Substitutions in a minibinder against Staphylococcus aureus PtpB

The target was the low molecular weight protein-tyrosine-phosphatase PtpB of Staphylococcus aureus.

Target sequence: MKILFVCTGNTCRSPLAESIAKEVMPNHQFESRGIFAVNNQGVSNYVEDLVEEHHLAETTLSQQFTEADLKADIILTMSYSHKELIEAHFGLQNHVFTLHEYVKEAGEVIDPYGGTKEMYVHTYEELVSLILKLKDIIC

Starting binder sequence: SIEDLSEDQKEQIKELIRFIAAWVKMKLSLLINSLEELGEEGVLKTLRDIASMREQILRGLKNAFQ

Predicted structure:
């Protein structure tokens, strides 16, 4: 099963989700994209630090979300705005959800961009919780 | 500057604009065509969504021109 995580820039939330999911569920394929990503950018330093500290899968370079990505089995966005952007541009999709929505939680993954180390740690902890619930659904 | 962008970078900016155009059209259509269904709370939320999207757009464009 191929699953995409989607955020705005693909340097903070979605690549961290990708690295967590690859570590927790090595039998599935995980990638990430950004709606407004500049291609081939590295992750933020705080994301890199968290990946090293927690021994997660290596991060990948940023990629903009394109129509070809609709071929993924499931698309999990960090926020409702990302889901809306995909659906407005490409039409209604039966396999695009927010990550919270998919695991039956309220809320969105708050954007830590430009924020403190503590905000990134909070994002990490929230994504771990959500991805463990994702594992219970798809495994 | 625009003159310094590769063809791939220009295509990324065009795709970003396509996402924005489609999303804005959807939000404006919602406001124009569904005012009663939205109610005051729905209208205010939709306007806040538009304002919040502005921040994401500016960040994306700023990064693309660097």
């Amino acid at each position: 099963m191929k699953i995409l995580f989607v955020c705005t820039g693909n340097t903070c939330r979605s690549p961290l989700a990708e690295s967590i999911a690859k570590e927790v569920m090595p039998n599935h394929q995980f990638e990430s994209r950004g709606i407004f990503a500049v291609n081939n950018q590295g992750v933020s330093n705080y994301v890199e630090d968290l990946v090293e500290e927690h021994h997660l899968a290596e991060t990948t370079l940023s990629q903009q979300f394109t129509e070809a990505d609709l071929k993924a089995d499931i698309i999990l966005t960090m926020s409702y705005s990302h889901k809306e952007l995909i659906e407005a541009h490409f039409g209604l999709q039966n396999h695009v959800f927010t990550l919270h929505e998919y695991v039956k939680e309220a809320g969105e993954v708050i954007d830590p961009y430009g924020g403190t180390k503590e905000m990134y740690v909070h994002t990490y902890e929230e994504l771990v919780s959500l991805i463990l619930k994702l594992k219970d659904i798809i495994c | 500057s625009i003159e310094d962008l590769s063809e791939d970078q220009k295509e990324q900016i065009k795709e970003l604009i396509r996402f924005i155009a489609a999303w804005v059209k959807m939000k404006l259509s919602l406001l124009i065509n569904s005012l009663e269904e939205l109610g005051e709370e729905g209208v205010l939320k939709t306007l806040r969504d538009i304002a919040s999207m502005r921040e994401q757009i500016l960040r994306g464009l700023k990064n693309a021109f660097q």

Every structure and every verdict on binding below was predicted by computation, and none was measured.

1. The substitution I57F, in helix 2 of the binder, was favored by the calculation over the starting sequence. Ile57 had rested against the target's loop residue Phe36, and Phe57 kept that partner. A broad aromatic ring probably covered it more effectively, and the gain came even though the binder's Gln12 lost some hydrogen bonds. This mutant became the parent sequence.

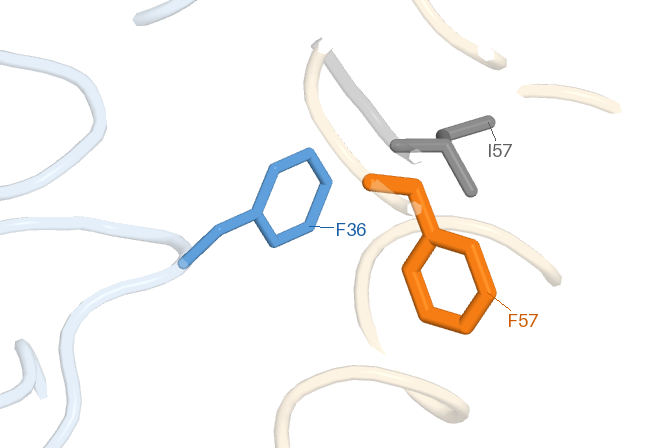
I57F beside target Phe36, with the old side chain in gray, the new one in orange and the target in blue. Each close-up shows one of several predicted models, with close polar atoms joined by dashes; the text goes by what most predictions agree on, which may be fewer bonds.

2. With F19Q, in helix 1, the design was expected to be a far weaker binder. Phe19 had nestled among the target's Ile35, Leu85, His89 and Phe90, whereas Gln19 retained only His89, to which it made a hydrogen bond. The binder also shifted on the target, and its Gln12 lost contacts. A polar amide was evidently a poor replacement for a ring in this largely hydrophobic pocket, and Phe19 was kept.

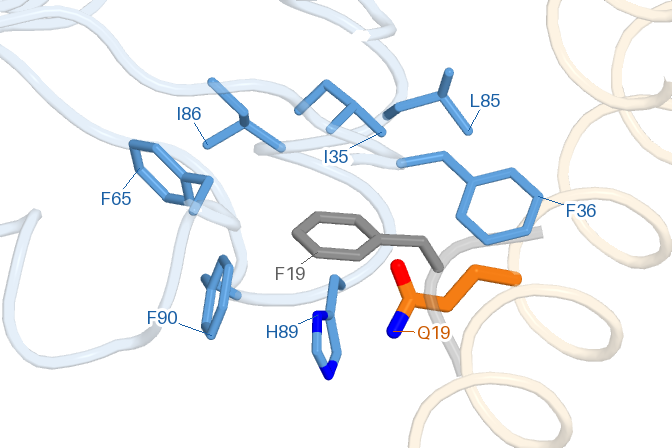
F19Q among target residues including Ile35, Leu85, His89 and Phe90.

3. The helix 1 substitutions I20F and W23Y, made together, were expected to help. Phe20 lay against target Phe36, as Ile20 had. Tyr23 preserved the contacts of Trp23 with target Glu84 and Leu85, though not its hydrogen bond to Glu84, and the binder's Met26 now reached target Ala88. Either another ring beside Phe36 or a smaller one against the target helix may have improved the fit. Both substitutions entered the parent sequence.

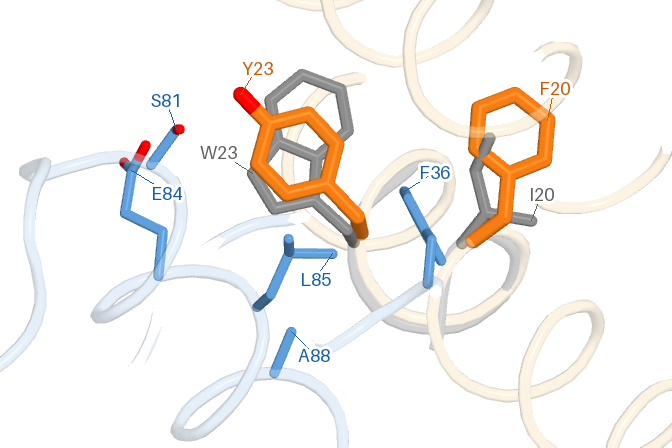
I20F and W23Y with target Phe36, Ser81, Glu84, Leu85 and Ala88.

4. Combining Q12Y with R18G was strongly disfavored by the calculation. Tyr12 exchanged the contacts of Gln12 with target Asn39 for hydrogen bonds to the backbone of target Ala37 and Val38. Gly18 all but lost the contact that Arg18 had made with target His89. The bulky tyrosine may have sat awkwardly on the loop, or glycine may have loosened helix 1, but the effects could not be separated. Neither was retained.

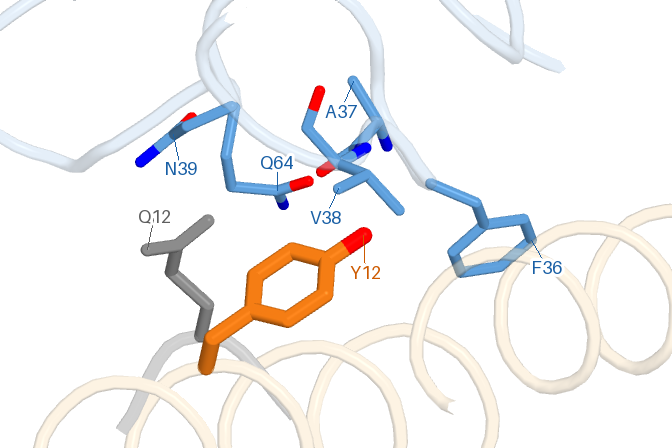
Q12Y beside target Ala37, Val38, Asn39 and Gln64.

5. The mutant carrying Y23L and G60W was expected to be a much weaker binder and was set aside. In the parent sequence, Tyr23 had covered target Glu84 and Leu85, while Gly60 only grazed target Phe36 and Val38. The mutant could not be placed reliably on the target, so no new contacts were available to explain the result. Loss of the ring at position 23 and crowding at position 60 were both plausible causes.

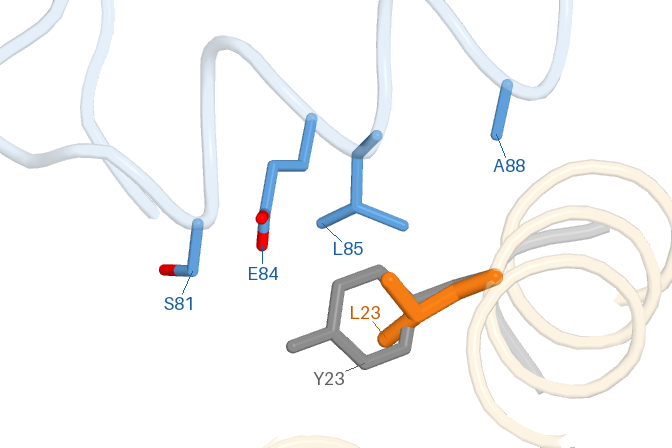
Y23L with target Ser81, Glu84, Leu85 and Ala88.

6. E15D was expected to hurt. Glu15 had lain along target Gln64 and formed a hydrogen bond to target His89. Aspartate carries the same charge but is shorter by a methylene group, and Asp15 lost that bond and scarcely reached Gln64. The binder's Gln12 also gave up contacts. Side-chain length therefore seemed to matter here, and the parent sequence kept its glutamate.

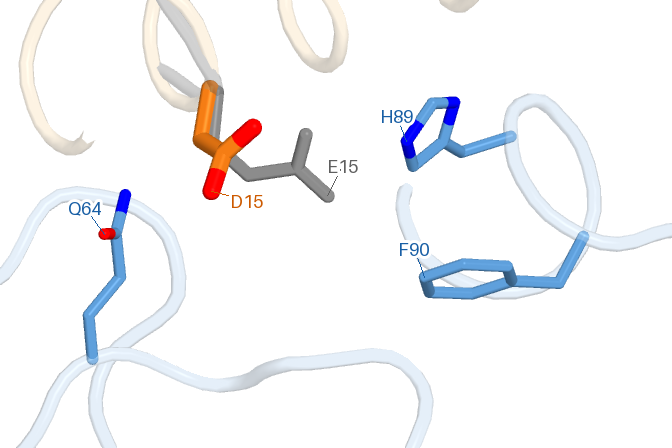
E15D near target Gln64, His89 and Phe90.

7. The pair M53V and G60E, in helix 2, was disfavored by the calculation. Val53 touched target Phe36 and Leu85, just as Met53 had. Glu60 reached target Thr8, Gly9 and Phe36, where glycine had made little contact, and the binder's Arg18 parted from target His89. Pressing a carboxylate against uncharged residues may have cost more than the added contact repaid, although this mutant did not isolate that effect. The parent sequence was unchanged.

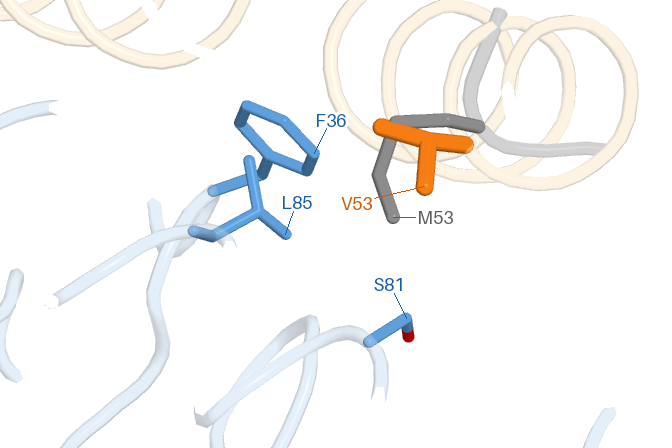
M53V with target Phe36, Ser81 and Leu85.

8. G60Q alone was expected to make little difference. Unlike glycine, Gln60 leaned on target Phe36 and hydrogen-bonded to its backbone, and the binder's Asn63 came to touch target Val38. Meanwhile the binder's Gln12 lost interactions with target Asn39 and Gln64, so gains and losses may have balanced. The substitution was not adopted.

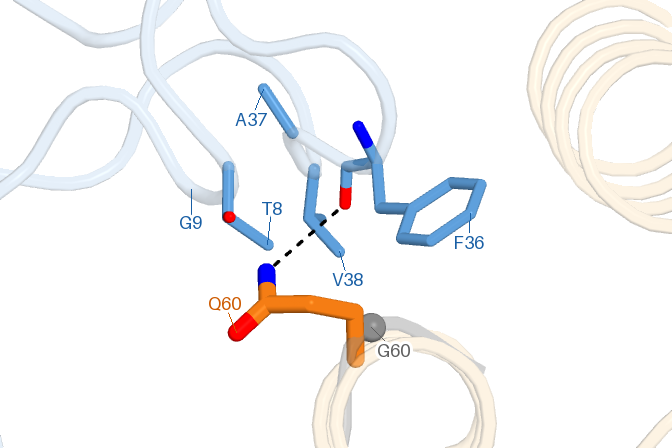
G60Q near target Thr8, Gly9, Phe36 and Val38.

9. When M53V was paired with E55R, the mutant was slightly favored by the calculation. Val53 again preserved the contacts of methionine with target Phe36 and Leu85, and neither Glu55 nor Arg55 engaged the target steadily. Elsewhere, binder Phe19 gained contact with target Phe36, and binder Gln56 gained a hydrogen bond to target Ser81. The small benefit could not be assigned to either substitution, though the contrast with mutant 7 cast suspicion on G60E. Both M53V and E55R joined the parent sequence.

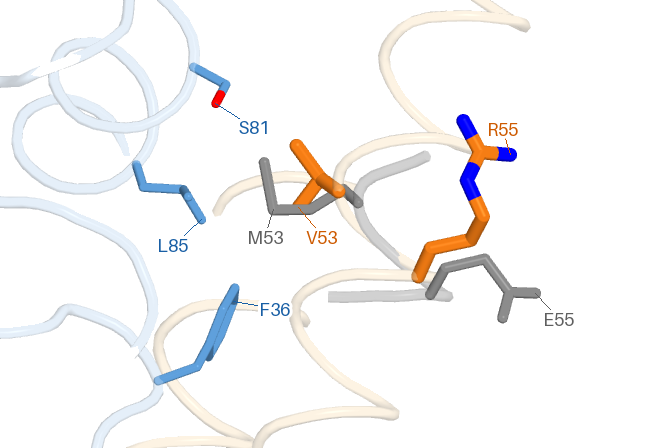
M53V and E55R, shown with target Phe36, Ser81 and Leu85.

10. Together, L16F and A22P were neither favored nor disfavored relative to the new parent sequence. Leu16 had touched target Phe36, and Phe16 extended to target Ala37 and Gln64 as well. Pro22 kept the contact of Ala22 with target Ala88 but lost His89, and binder Met26 withdrew from the same target helix. Since proline tends to distort helices, it may have offset a gain from the larger ring. Neither was carried forward.

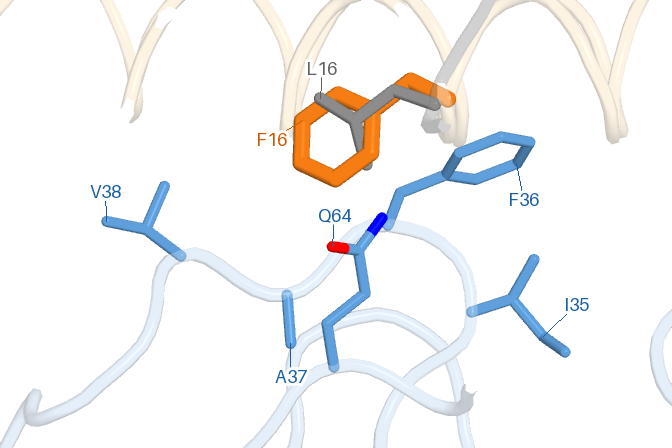
L16F beside target Phe36, Ala37 and Gln64.

11. The combination of Q56E and G60Q left predicted binding about level. Glu56 retained the hydrogen bond of Gln56 to target Thr8, but lost target Ser81 and Phe36 and brought a negative charge close to target Asp111. Gln60 again bonded to the backbone of Phe36, and binder Gln12 gained hydrogen bonds, which perhaps compensated. The parent sequence stayed as it was.

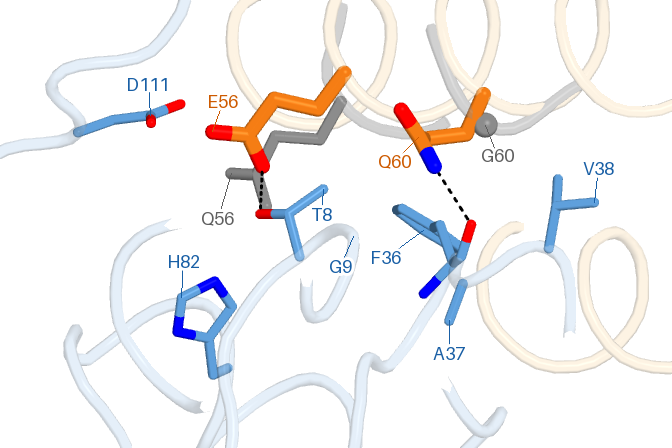
Q56E and G60Q with target residues including Thr8, Phe36 and Asp111.

12. A mutant with Q12N and L16E was expected to bind about as well as the parent sequence, and did not replace it. The shorter Asn12 held on to target Gln64 but no longer reached target Asn39. Glu16 lay against target Phe36 in place of leucine, while binder Phe20 lost touch with that ring. The Asn39 contacts thus appeared dispensable, at least in this combination.

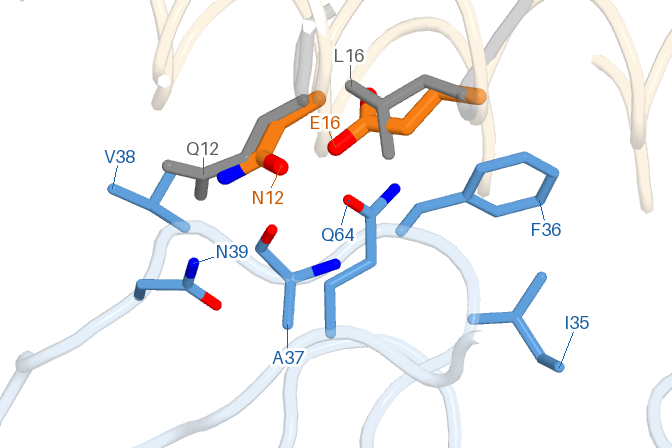
Q12N and L16E near target Phe36, Asn39 and Gln64.

13. L16N was expected neither to help nor to hurt. Asn16 maintained the contact with target Phe36 and added a hydrogen bond to target Gln64, but the binder's Phe20 and Val53 both drew away from Phe36. The new polar interaction may simply have made up for lost hydrophobic contact. Leu16 remained in the parent sequence.

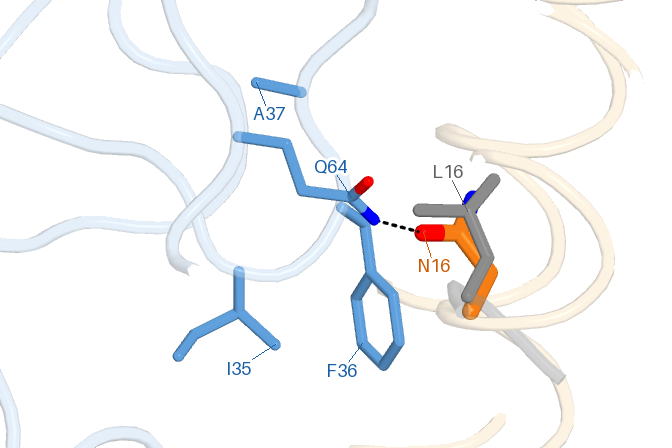
L16N with target Ile35, Phe36, Ala37 and Gln64.

14. For Q56L, the calculation showed no real preference. Leu56 sat against target Thr8 and Phe36, as glutamine had, but could not form the hydrogen bonds to target Thr8 and Ser81. The binder's Arg59 also moved away from the like charge of target Arg13. Either that relief covered the loss, or the bonds contributed little, as often happens when water can satisfy the same groups. Gln56 was kept.

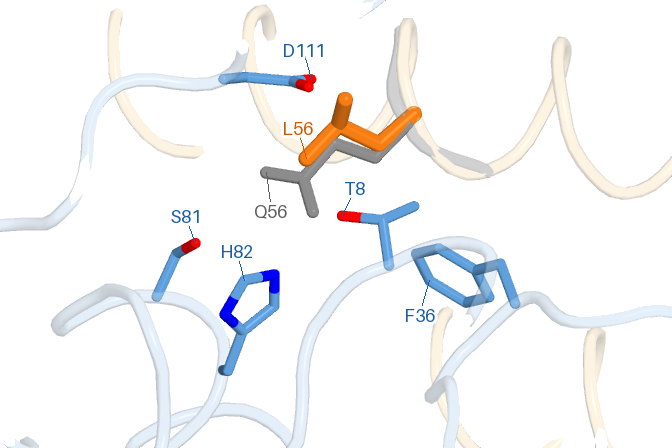
Q56L near target Thr8, Phe36, Ser81 and Asp111.

15. L16Q gave a mutant expected to be neither a stronger nor a weaker binder. Gln16 stayed on target Phe36 and hydrogen-bonded to the backbone of target Ala37, while binder Phe19 gained contact with target Ile86. The contacts did not explain why these additions brought no benefit, and the substitution was not retained.

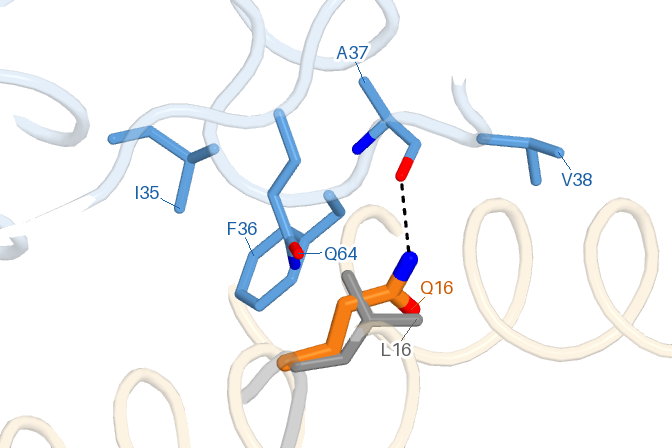
L16Q beside target Phe36, Ala37, Val38 and Gln64.

16. G60Q, now made alone in the parent sequence containing Val53 and Arg55, was again neutral in the calculation. Gln60 met target Phe36 and its backbone as before. The hydrogen bonds of binder Gln12 rearranged, and binder Gln56 lost its bond to target Ser81. There seemed to be room for a neutral, flexible side chain here but no net reward, so glycine stayed.

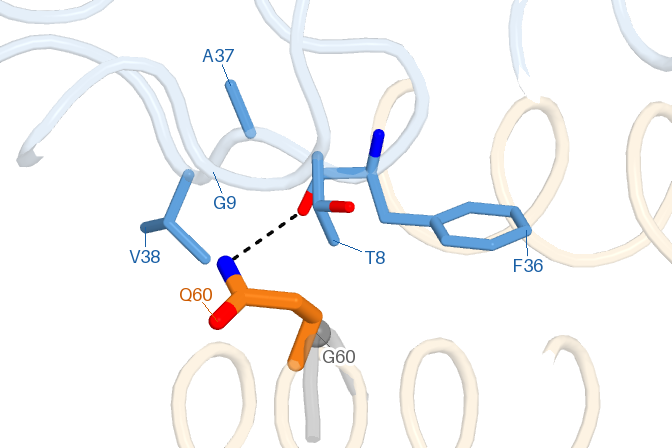
G60Q with target Thr8, Gly9, Phe36, Ala37 and Val38.

17. R18S had no appreciable effect on predicted binding and was not adopted. Ser18 hardly reached target His89, on which arginine had rested, and no other contact changed. Loss of that same contact was therefore unlikely to explain mutant 4, leaving Tyr12, the flexibility of Gly18 or their combination as likelier causes.

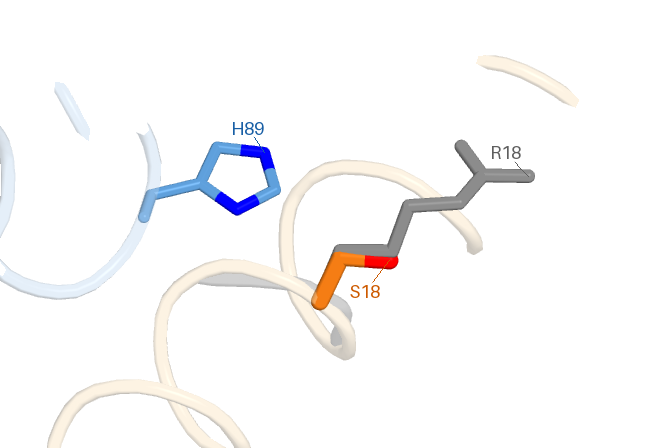
R18S beside target His89.

18. The substitutions L16Y and R18K were expected to leave binding much the same. Tyr16 spread from target Phe36 onto Ala37 and Gln64 and hydrogen-bonded to the target backbone at Ala37 and Val38. Lys18 took over the contact of arginine with target His89. However, binder Phe20 and Val53 lost Phe36, suggesting that contact had been redistributed around this loop without being improved. Neither substitution was kept.

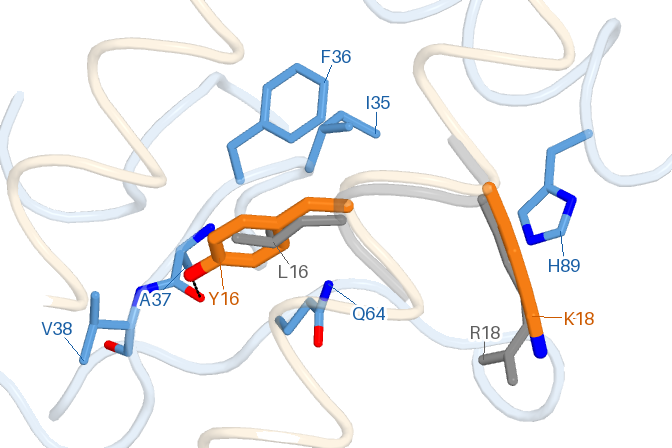
L16Y and R18K with target Phe36, Ala37, Val38, Gln64 and His89.

The best design overall was mutant 9, which carried I20F, W23Y, M53V, E55R and I57F. It was expected to be a far stronger binder than the starting sequence, and its interface was predicted with confidence.

Final binder sequence: SIEDLSEDQKEQIKELIRFFAAYVKMKLSLLINSLEELGEEGVLKTLRDIASVRRQFLRGLKNAFQ

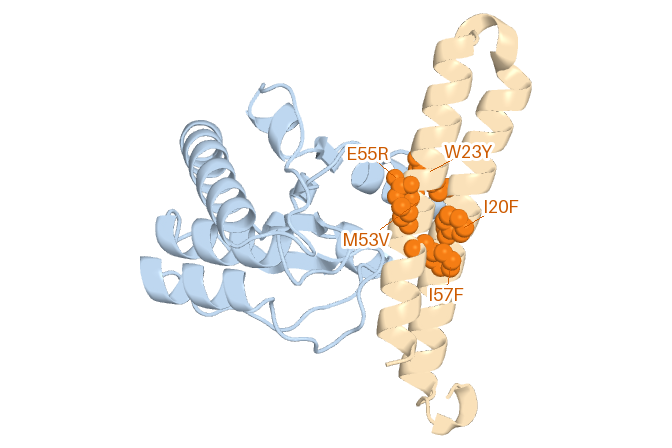
The whole final complex, with the target in pale blue, the binder in pale orange and the side chains that differ from the start as orange spheres.

Taken together, the predictions favored a binder that presented an aromatic, hydrophobic face to the target's Phe36 loop and to its helix from Glu84 to Phe90. The clearest requirement was at binder position 19, where phenylalanine filled the pocket between them. Phenylalanine was also preferred to isoleucine at binder position 57, against target Phe36, and binder Phe20 and Tyr23 were favored as a pair. Among the polar positions, binder residue 15 appeared to need the reach of glutamate to bond with target His89. Salt bridges joined binder Lys27 to target Glu84 and binder Arg59 to target Asp111, but their value was not tested.

The calculation was more permissive elsewhere on the binder. Position 16 accepted aliphatic, aromatic and polar residues, position 18 accepted serine or lysine, position 56 accepted leucine, and position 60 accepted glutamine. Extra hydrogen bonds from positions 16 and 60 brought no predicted gain. The changes to avoid were a polar residue such as glutamine at position 19 and a shortened acid at position 15. Tyr12 with Gly18, Leu23 with Trp60, and Val53 with Glu60 were also disfavored, although that evidence applied only to the pairs.